The target is the copper chaperone CopZ from Eubacteriales.

Target sequence: MVEAKNSVSMSTRVGGLSDEGGKKEIEHNLMQVDGVQDVQVSLDEKKVTVNFDQTVISNDYILRTLNSLGYSPYIEY

Starting antibody Fv, numbered sequentially along each chain: VH: QVQLQESGPGLVKPSETLSLTCTVSGFSLASYEKHWVRQAPGKGLEWLGVIFGLVIEIYNTPFTSRLTISVDTSKNQFSLKLSSVTAADTAVYYCARGVDNAFDHWGQGTLVTVSS VL: EIVLTQSPDFQSVTPKEKVTITCRASQSVDSKLHWYQQKPDQSPKLLIKHASKLQSGIPSRFSGSGSGTDFTLTINSLEAEDAATYYCQQGKNFSLTFGQGTKLEIK

Predicted complex (target, then binder):
């Protein structure tokens, strides 16, 4: 049995996250992305932590997915 | 002229938190990778972690529970906090600017000794 | 984690000779392999990025080659100031890793 390898944990604070609806939206959409292994969302910290297989998907793709859902990393215009 | 300079206490007691600051000039912190690398006396280089942009953090696996990297753009600084230190954390600590995970500019390094 | 193994660990070399240092990765890093020079009591200096791209200000006697798992740093006519420790580093996968280092000394 091959264990998941090349797992990376990336954390970022995001804007637009204010309630349980946003948390569930992030969790649901990111868990559907091939290569994503786990998603943890903290409403208190406004923070998303994603564990992913870096041989399947890049951290940049995960960040772009968050942005397209309306939850951009802390940097704003 | 790109420059990076580490600062912070050179002596830290075991179990306490090592805290260092890298002051930069000649580039925008938001536009480059910000890395910390260390080197135990007489030993090789060990990558500790990176912060991309201002808030996106990836840490070397053994350090994920003890290490925090943060950025203060108003001071042109980024910082390292390493908690619960032991003698094994004695090293020269470097801050470095990265592009595509290559370290094109380095600070001159600061020795931190963990000792009672 | 990708382990980088350098050869040799140490080499004593006569000036003007050709020096070859190798770096072998435990899995493919494509071309995301970088070389640094570190002189005693100094910070590392980037020599070559992405296997073969010479950094601005680095003498042309330095060159790099390879891809995948096997990489080489070459110094085509060693100068006395090239006495240093040389490190390879992979940028393909987190956690980022360095080779153990190769120390060059001048005879």
């Amino acid at each position: 049995m091959v264990e998941a390898k090349n797992s990376v944990s990336m954390s970022t604070r995001v804007g637009g996250l204010s309630d349980e609806g946003g948390k569930k939206e992030i969790e649901h959409n990111l868990m559907q992305v091939d290569g994503v292994q786990d998603v943890q969302v903290s409403l208190d910290e406004k923070k998303v932590t994603v564990n992913f297989d870096q041989t399947v998907i890049s951290n940049d793709y995960i960040l772009r997915t968050l942005n397209s859902l309306g939850y951009s990393p802390y940097i704003e215009y | 002229q790109v420059q990076l300079q580490e600062s912070g206490p050179g002596l830290v007691k075991p179990s306490e938190t090592l805290s260092l600051t890298c002051t930069v000039s000649g580039f925008s912190l938001a536009s480059y990778e910000k890395h910390w690398v260390r080197q135990a006396p007489g030993k090789g280089l060990e990558w500790l972690g990176v912060i991309f942009g201002l808030v996106i953090e990836i840490y070397n696996t053994p350090f994920t529970s003890r290490l925090t990297i943060s950025v203060d753009t108003s001071k042109n600084q980024f910082s390292l906090k390493l908690s619960s230190v032991t003698a094994a954390d004695t090293a020269v600590y470097y801050c470095a600017r990265g592009v595509d995970n290559a370290f094109d500019h380095w600070g001159q390094g600061t020795l931190v000794t963990v000792s009672s | 984690e990708i382990v980088l193994t350098q050869s040799p660990d140490f080499q004593s070399v006569t000036p003007k000779e050709k020096v070859t240092i190798t770096c072998r990765a435990s899995q493919s890093v494509d071309s995301k392999l970088h070389w640094y020079q570190q002189k005693p009591d100094q910070s590392p200096k980037l020599l070559i990025k992405h296997a073969s791209k010479l950094q601005s200000g680095i003498p042309s006697r330095f060159s790099g080659s390879g891809s995948g798992t096997d990489f080489t740093l070459t110094i085509n006519s060693l100068e006395a100031e090239d006495a240093a420790t040389y490190y390879c580093q992979q940028g393909k996968n987190f956690s980022l890793t360095f080779g153990q280092g190769t120390k060059l000394e001048i005879k």

All structures and binding outcomes described here are computational predictions, and none comes from an experiment.

Problem: Is complex formation with the target predicted to be favoured or disfavoured by heavy-chain L54I with heavy-chain I58Y?

Solution: Strongly disfavoured, in the prediction. Both positions lie in CDR-H2, where Leu54 has no steady target contact and Ile58 rests against target Met10. The variant cannot be placed reliably on the target. A tyrosine ring may be too bulky beside Met10, but the two replacements cannot be judged separately. The starting design remains the running best.

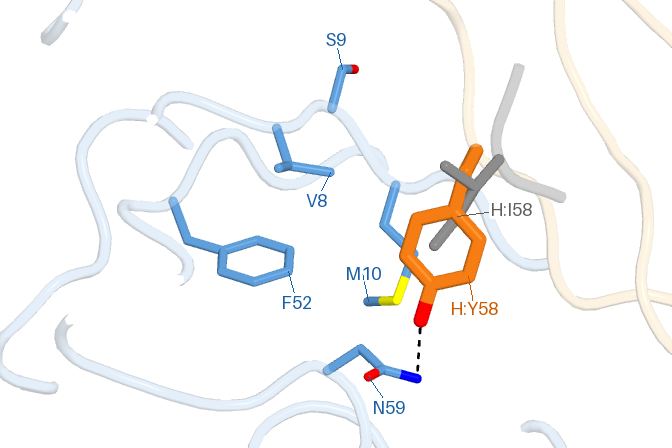
Heavy-chain I58Y is shown with target Val8, Ser9, Met10, Phe52 and Asn59, with the old side chain gray, the new one orange and the target residues blue. Throughout, dashed lines are the polar contacts of just the one model drawn; only those that persist from model to model count as bonds in the text.

Problem: Which label fits the predicted effect of heavy-chain E57D: beneficial, detrimental, or neutral?

Solution: Detrimental to predicted binding. Glu57 in CDR-H2 forms a backbone-to-backbone hydrogen bond with Ser11, on a target strand, whereas the variant's position on the target is uncertain. Aspartate keeps the charge but is generally less suited to an extended backbone, which may unsettle this pairing. Glu57 stays.

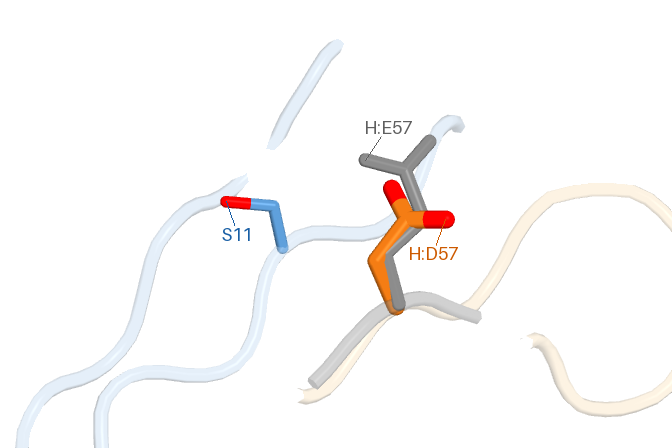
Heavy-chain E57D is shown with target Ser11.

Problem: If light-chain N93Y were adopted, would it be worth keeping for predicted binding?

Solution: Yes, binding is predicted to improve. Asn93 in CDR-L3 lies against target Gln54, and tyrosine keeps that contact while also reaching target Thr55. The larger side chain probably covers more of this target loop. This variant becomes the running best.

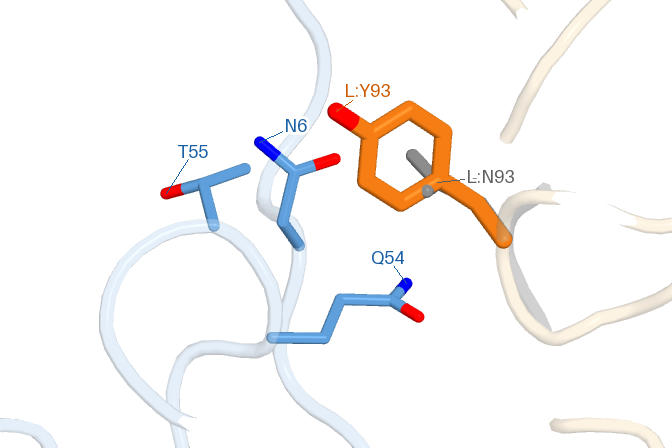
Light-chain N93Y is shown with target Asn6, Gln54 and Thr55.

Problem: What is expected to happen to binding when the antibody carries heavy-chain L54D?

Solution: Binding is expected to deteriorate. In the running best, heavy-chain Leu54 only grazes target Ile75, and aspartate instead brushes target Arg13. Such faint contacts explain little, although a negative charge may be unwelcome near target Glu76. The replacement is dropped.

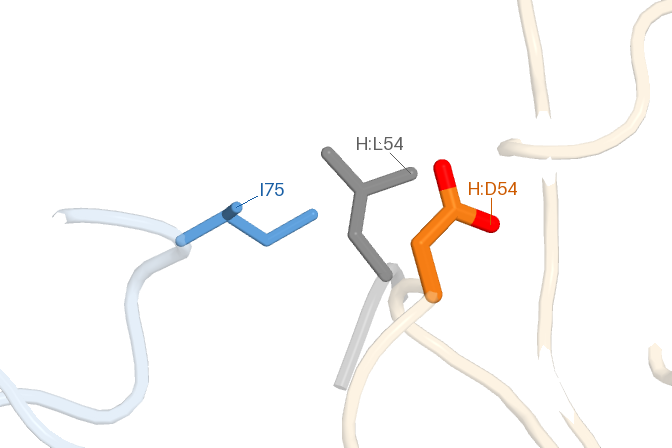
Heavy-chain L54D is shown with target Ile75.

Problem: Is modelled complex formation favoured or disfavoured by heavy-chain I56T and F103L together with light-chain Y93L?

Solution: Favoured, according to the prediction. Ile56 in CDR-H2 touches target Met10, Leu63 and Pro73. Threonine keeps the first two, gives up Pro73, and both contacts and hydrogen-bonds to target Thr12. Its methyl and hydroxyl groups seem to suit this partly nonpolar, partly polar patch. Next door, heavy-chain Val55 gains a backbone-to-backbone hydrogen bond with target Arg13.

Position 103 in CDR-H3 has no steady target contact as either residue. Light-chain Leu93 holds target Gln54 but loses Thr55, and light-chain Phe94 loses target Val8. The new hydrogen bonds may outweigh these losses, though no single replacement can be credited. All three enter the running best.

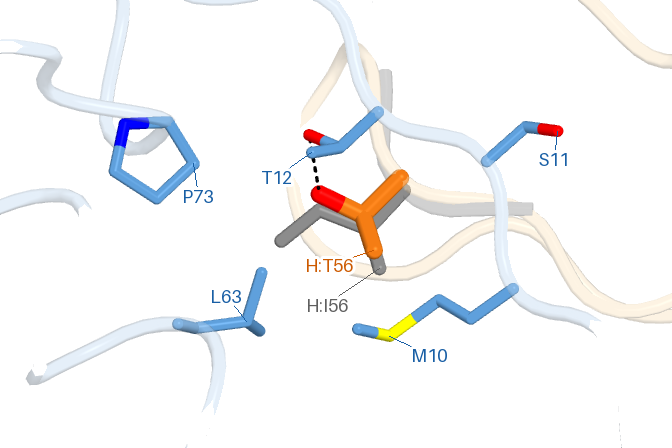
Heavy-chain I56T is shown with target Met10, Ser11, Thr12, Leu63 and Pro73.

Problem: Is the pair heavy-chain F52H and Y59G predicted to be beneficial, detrimental, or neutral?

Solution: Highly detrimental to computed binding. In CDR-H2, Phe52 makes only glancing contact with target Asn59, and Tyr59 has no steady partner on the target, yet the variant yields no dependable model of the complex. Direct contacts do not explain this. The aromatic residues may support the loop's shape, which a flexible glycine could loosen. Neither replacement is kept.

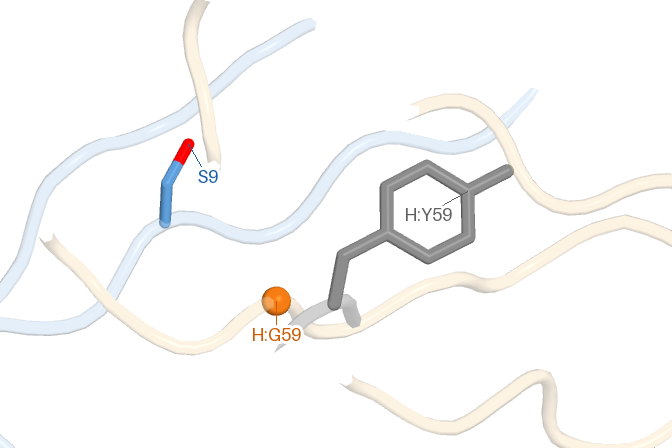
Heavy-chain Y59G is shown with target Ser9.

Problem: Would heavy-chain L54I and T56R be worth keeping together for predicted binding?

Solution: No, predicted binding declines sharply. In the running best, heavy-chain Leu54 leans on target Glu76, while heavy-chain Thr56 sits among target Met10, Thr12 and Leu63 and hydrogen-bonds to Thr12. No trustworthy arrangement emerges for the variant. A long, charged arginine plausibly fits poorly in threonine's place, but L54I, also present in the first variant, may share the blame. The running best is unchanged.

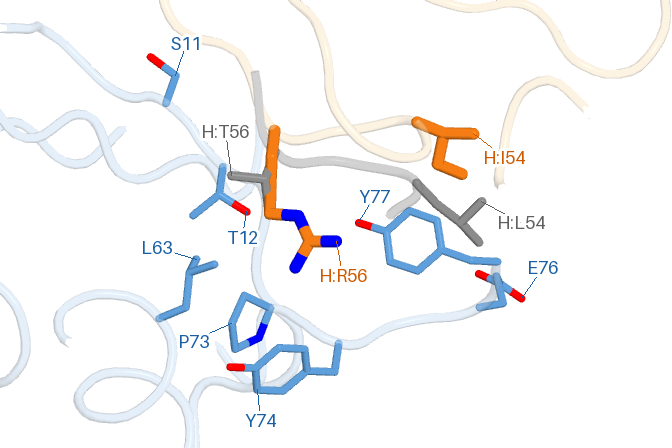
Heavy-chain T56R and L54I are shown with target residues including Thr12, Leu63, Pro73 and Glu76.

Problem: What happens to modelled binding with heavy-chain L54Y and light-chain F94Y?

Solution: Modelled binding improves. Heavy-chain Tyr54 lies against target Glu76, as leucine did. Light-chain Tyr94, in CDR-L3, preserves the backbone hydrogen bond to target Gln54 and restores the contact with target Val8. That packing may help, as may a ring with a polar hydroxyl beside Glu76, but their shares cannot be separated. Both replacements are carried forward.

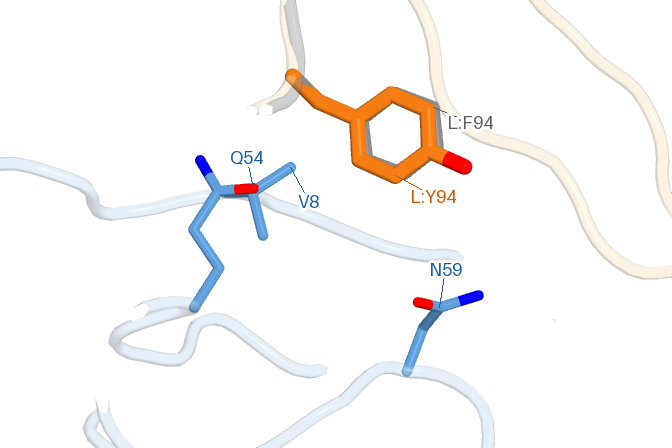
Light-chain F94Y is shown with target Val8, Gln54 and Asn59.

Problem: Do heavy-chain Y54W and light-chain L93N favour or disfavour predicted complex formation?

Solution: Formation is predicted to be heavily disfavoured. Heavy-chain Tyr54 contacts target Glu76, whereas the bulkier tryptophan finds no lasting contact. Light-chain Leu93 reaches both target Gln54 and Thr55 in the running best, but asparagine reaches only Gln54. Both losses could matter, and a new contact between heavy-chain Ile58 and target Val8 apparently does not compensate. The variant is set aside.

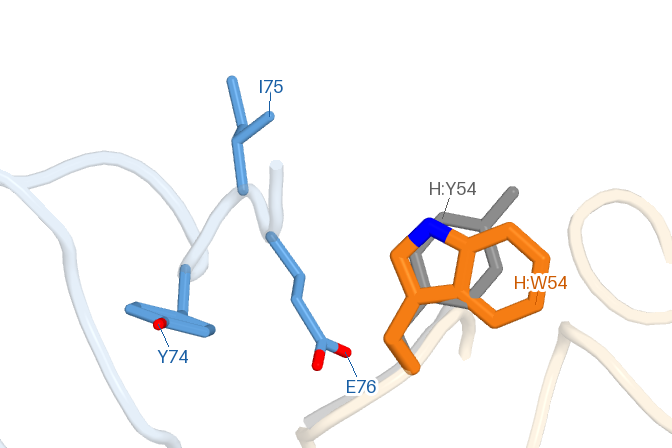
Heavy-chain Y54W is shown with target Tyr74, Ile75 and Glu76.

Problem: Which label suits the computed effect of heavy-chain Y54L and D100K: beneficial, detrimental, or neutral?

Solution: Detrimental, as computed. Leucine at heavy-chain position 54 trades tyrosine's contact with target Glu76 for one with target Tyr77. Position 100 in CDR-H3 has no steady target contact with either charge. Losing the tyrosine is a plausible cause, though an indirect effect of the charge reversal cannot be excluded. The running best stands.

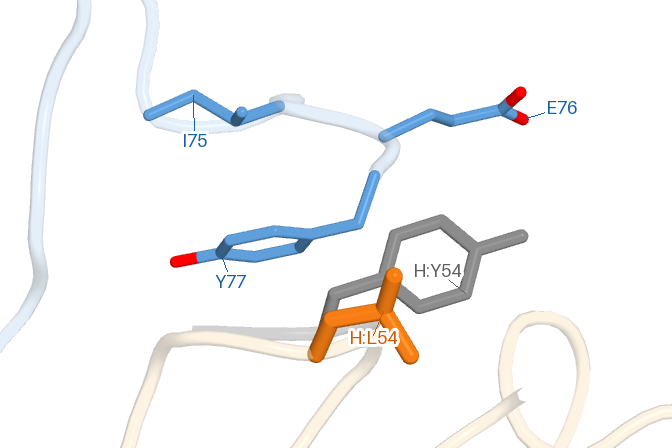
Heavy-chain Y54L is shown with target Ile75, Glu76 and Tyr77.

Problem: If heavy-chain Y54F and E57R were adopted, would the prediction support keeping them?

Solution: No, binding is predicted to decline. Heavy-chain Phe54 still meets target Glu76, and heavy-chain Arg57 retains the backbone hydrogen bond with target Ser11, so the contacts leave the decline unexplained. The missing hydroxyl or the new positive charge could be responsible. Neither replacement is retained.

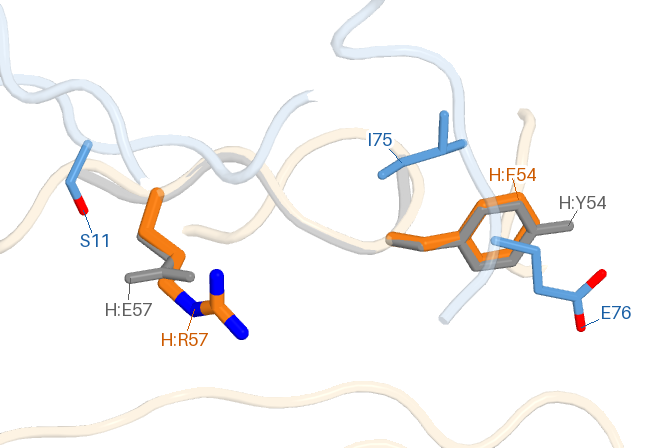
Heavy-chain Y54F and E57R are shown with target Ser11, Ile75 and Glu76.

Problem: What is predicted for binding when the antibody carries heavy-chain V55I?

Solution: Binding is predicted to deteriorate greatly. Val55 in CDR-H2 pairs its backbone with target Arg13 and nestles against target Arg13, Ile75 and Tyr77. With isoleucine, the complex cannot be modelled with confidence. The only change is one added methylene group, which suggests a snug site where extra bulk disrupts the backbone pairing. Val55 stays.

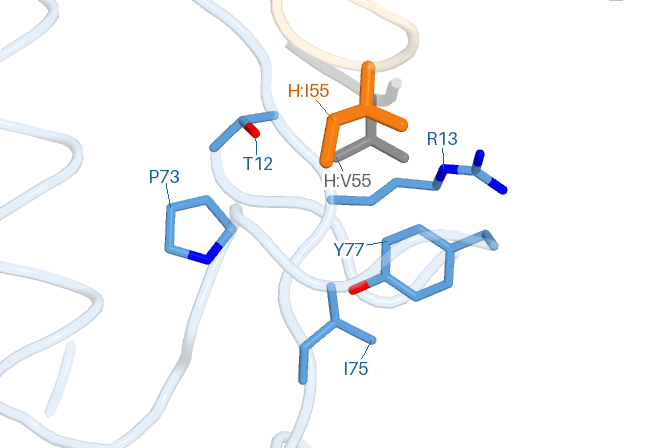
Heavy-chain V55I is shown with target Thr12, Arg13, Pro73, Ile75 and Tyr77.

Problem: Is complex formation expected to be favoured or disfavoured by heavy-chain I58F with light-chain Y94T?

Solution: It is expected to be strongly disfavoured. Heavy-chain Ile58 touches target Met10, while light-chain Tyr94 touches target Val8 and makes a backbone hydrogen bond to target Gln54. The variant's placement is too uncertain to assign contacts. Phenylalanine may crowd Met10, threonine may be too short to reach Val8, or both. The running best is unchanged.

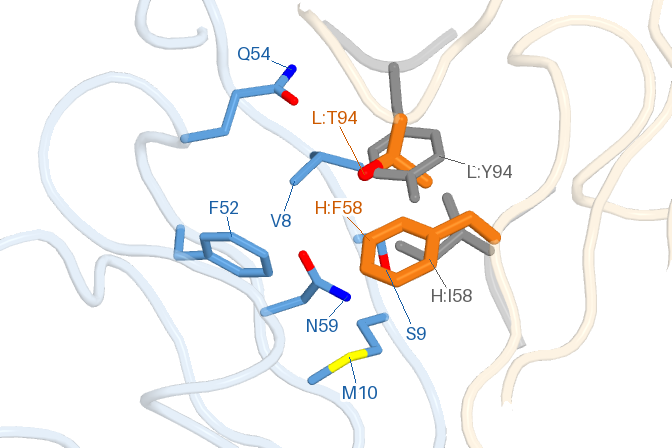
Heavy-chain I58F and light-chain Y94T are overlaid on the running best's pose, with target residues including Val8, Met10, Gln54 and Asn59.

Problem: Are heavy-chain Y54L and I58Q together beneficial, detrimental, or neutral in the prediction?

Solution: Severely detrimental to predicted binding. The replacements remove the tyrosine lying against target Glu76 and the isoleucine lying against target Met10, and no reliable bound arrangement is found. Y54L accompanies a milder decline when paired with heavy-chain D100K, so a polar glutamine beside nonpolar Met10 probably adds a cost of its own. Both are discarded.

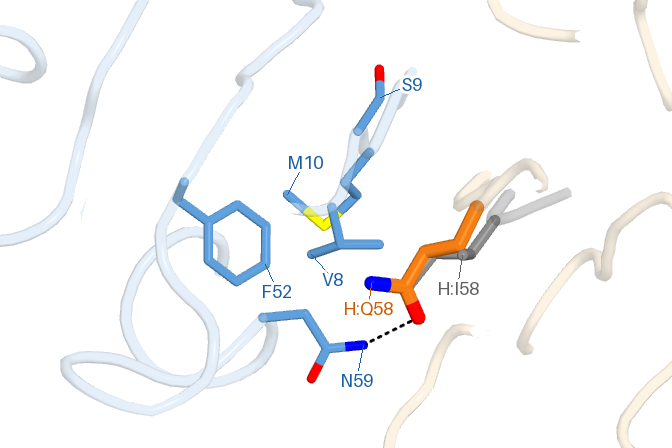
Heavy-chain I58Q is shown with target Val8, Ser9, Met10, Phe52 and Asn59.

Problem: Would heavy-chain E57Y with light-chain L93Y be worth keeping for modelled binding?

Solution: Yes, modelled binding improves. Heavy-chain Tyr57 keeps the backbone hydrogen bond with target Ser11 and now also packs against that residue, while heavy-chain Ile58 gains contact with target Val8. Light-chain Tyr93 covers target Gln54 and Thr55, as leucine did. Tyrosine suits extended backbones and may settle CDR-H2 along the target strand, though either replacement could contribute. Both join the running best.

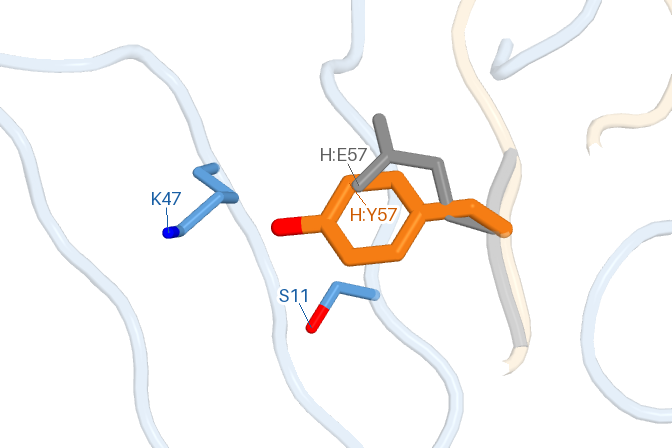
Heavy-chain E57Y is shown with target Ser11 and Lys47.

This variant is the best overall and is predicted to bind far better than the starting design. It carries heavy-chain L54Y, I56T, E57Y and F103L, with light-chain N93Y and F94Y, and its interface is modelled with confidence.

Final sequence: VH: QVQLQESGPGLVKPSETLSLTCTVSGFSLASYEKHWVRQAPGKGLEWLGVIFGYVTYIYNTPFTSRLTISVDTSKNQFSLKLSSVTAADTAVYYCARGVDNALDHWGQGTLVTVSS VL: EIVLTQSPDFQSVTPKEKVTITCRASQSVDSKLHWYQQKPDQSPKLLIKHASKLQSGIPSRFSGSGSGTDFTLTINSLEAEDAATYYCQQGKYYSLTFGQGTKLEIK

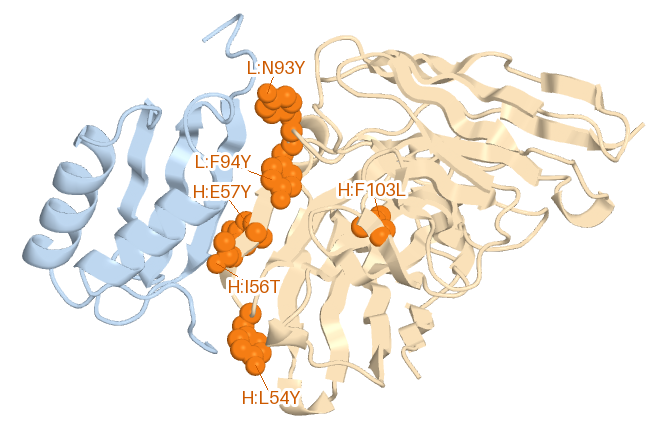
The whole final complex is shown with the target pale blue, the antibody pale orange and the side chains that differ from the start as orange spheres.

Against this target, the predictions favour a CDR-H2 that runs along the target strand, with heavy-chain Val55 and Tyr57 bonding backbone to backbone with target Arg13 and Ser11. They favour compact valine at heavy-chain 55, a small hydrogen-bonding threonine at 56 beside target Thr12, and aliphatic isoleucine at 58 against target Val8, Met10 and Asn59. Tyrosine is preferred at heavy-chain 57, and at 54 beside target Glu76, which also hydrogen-bonds to heavy-chain framework Thr73.

On the light chain, they favour a side chain at 93 large enough to span target Gln54 and Thr55, and an aromatic ring at 94 against target Val8. Light-chain Gln27 adds a hydrogen bond to target Asn6.

The clearest replacements to avoid, each predicted to weaken binding on its own, are heavy-chain V55I, E57D and L54D. Evidence from combined replacements is less direct, but also argues against tryptophan at heavy-chain 54, arginine at 56, aromatic or polar residues at 58, and replacing the flanking heavy-chain Phe52 and Tyr59 together.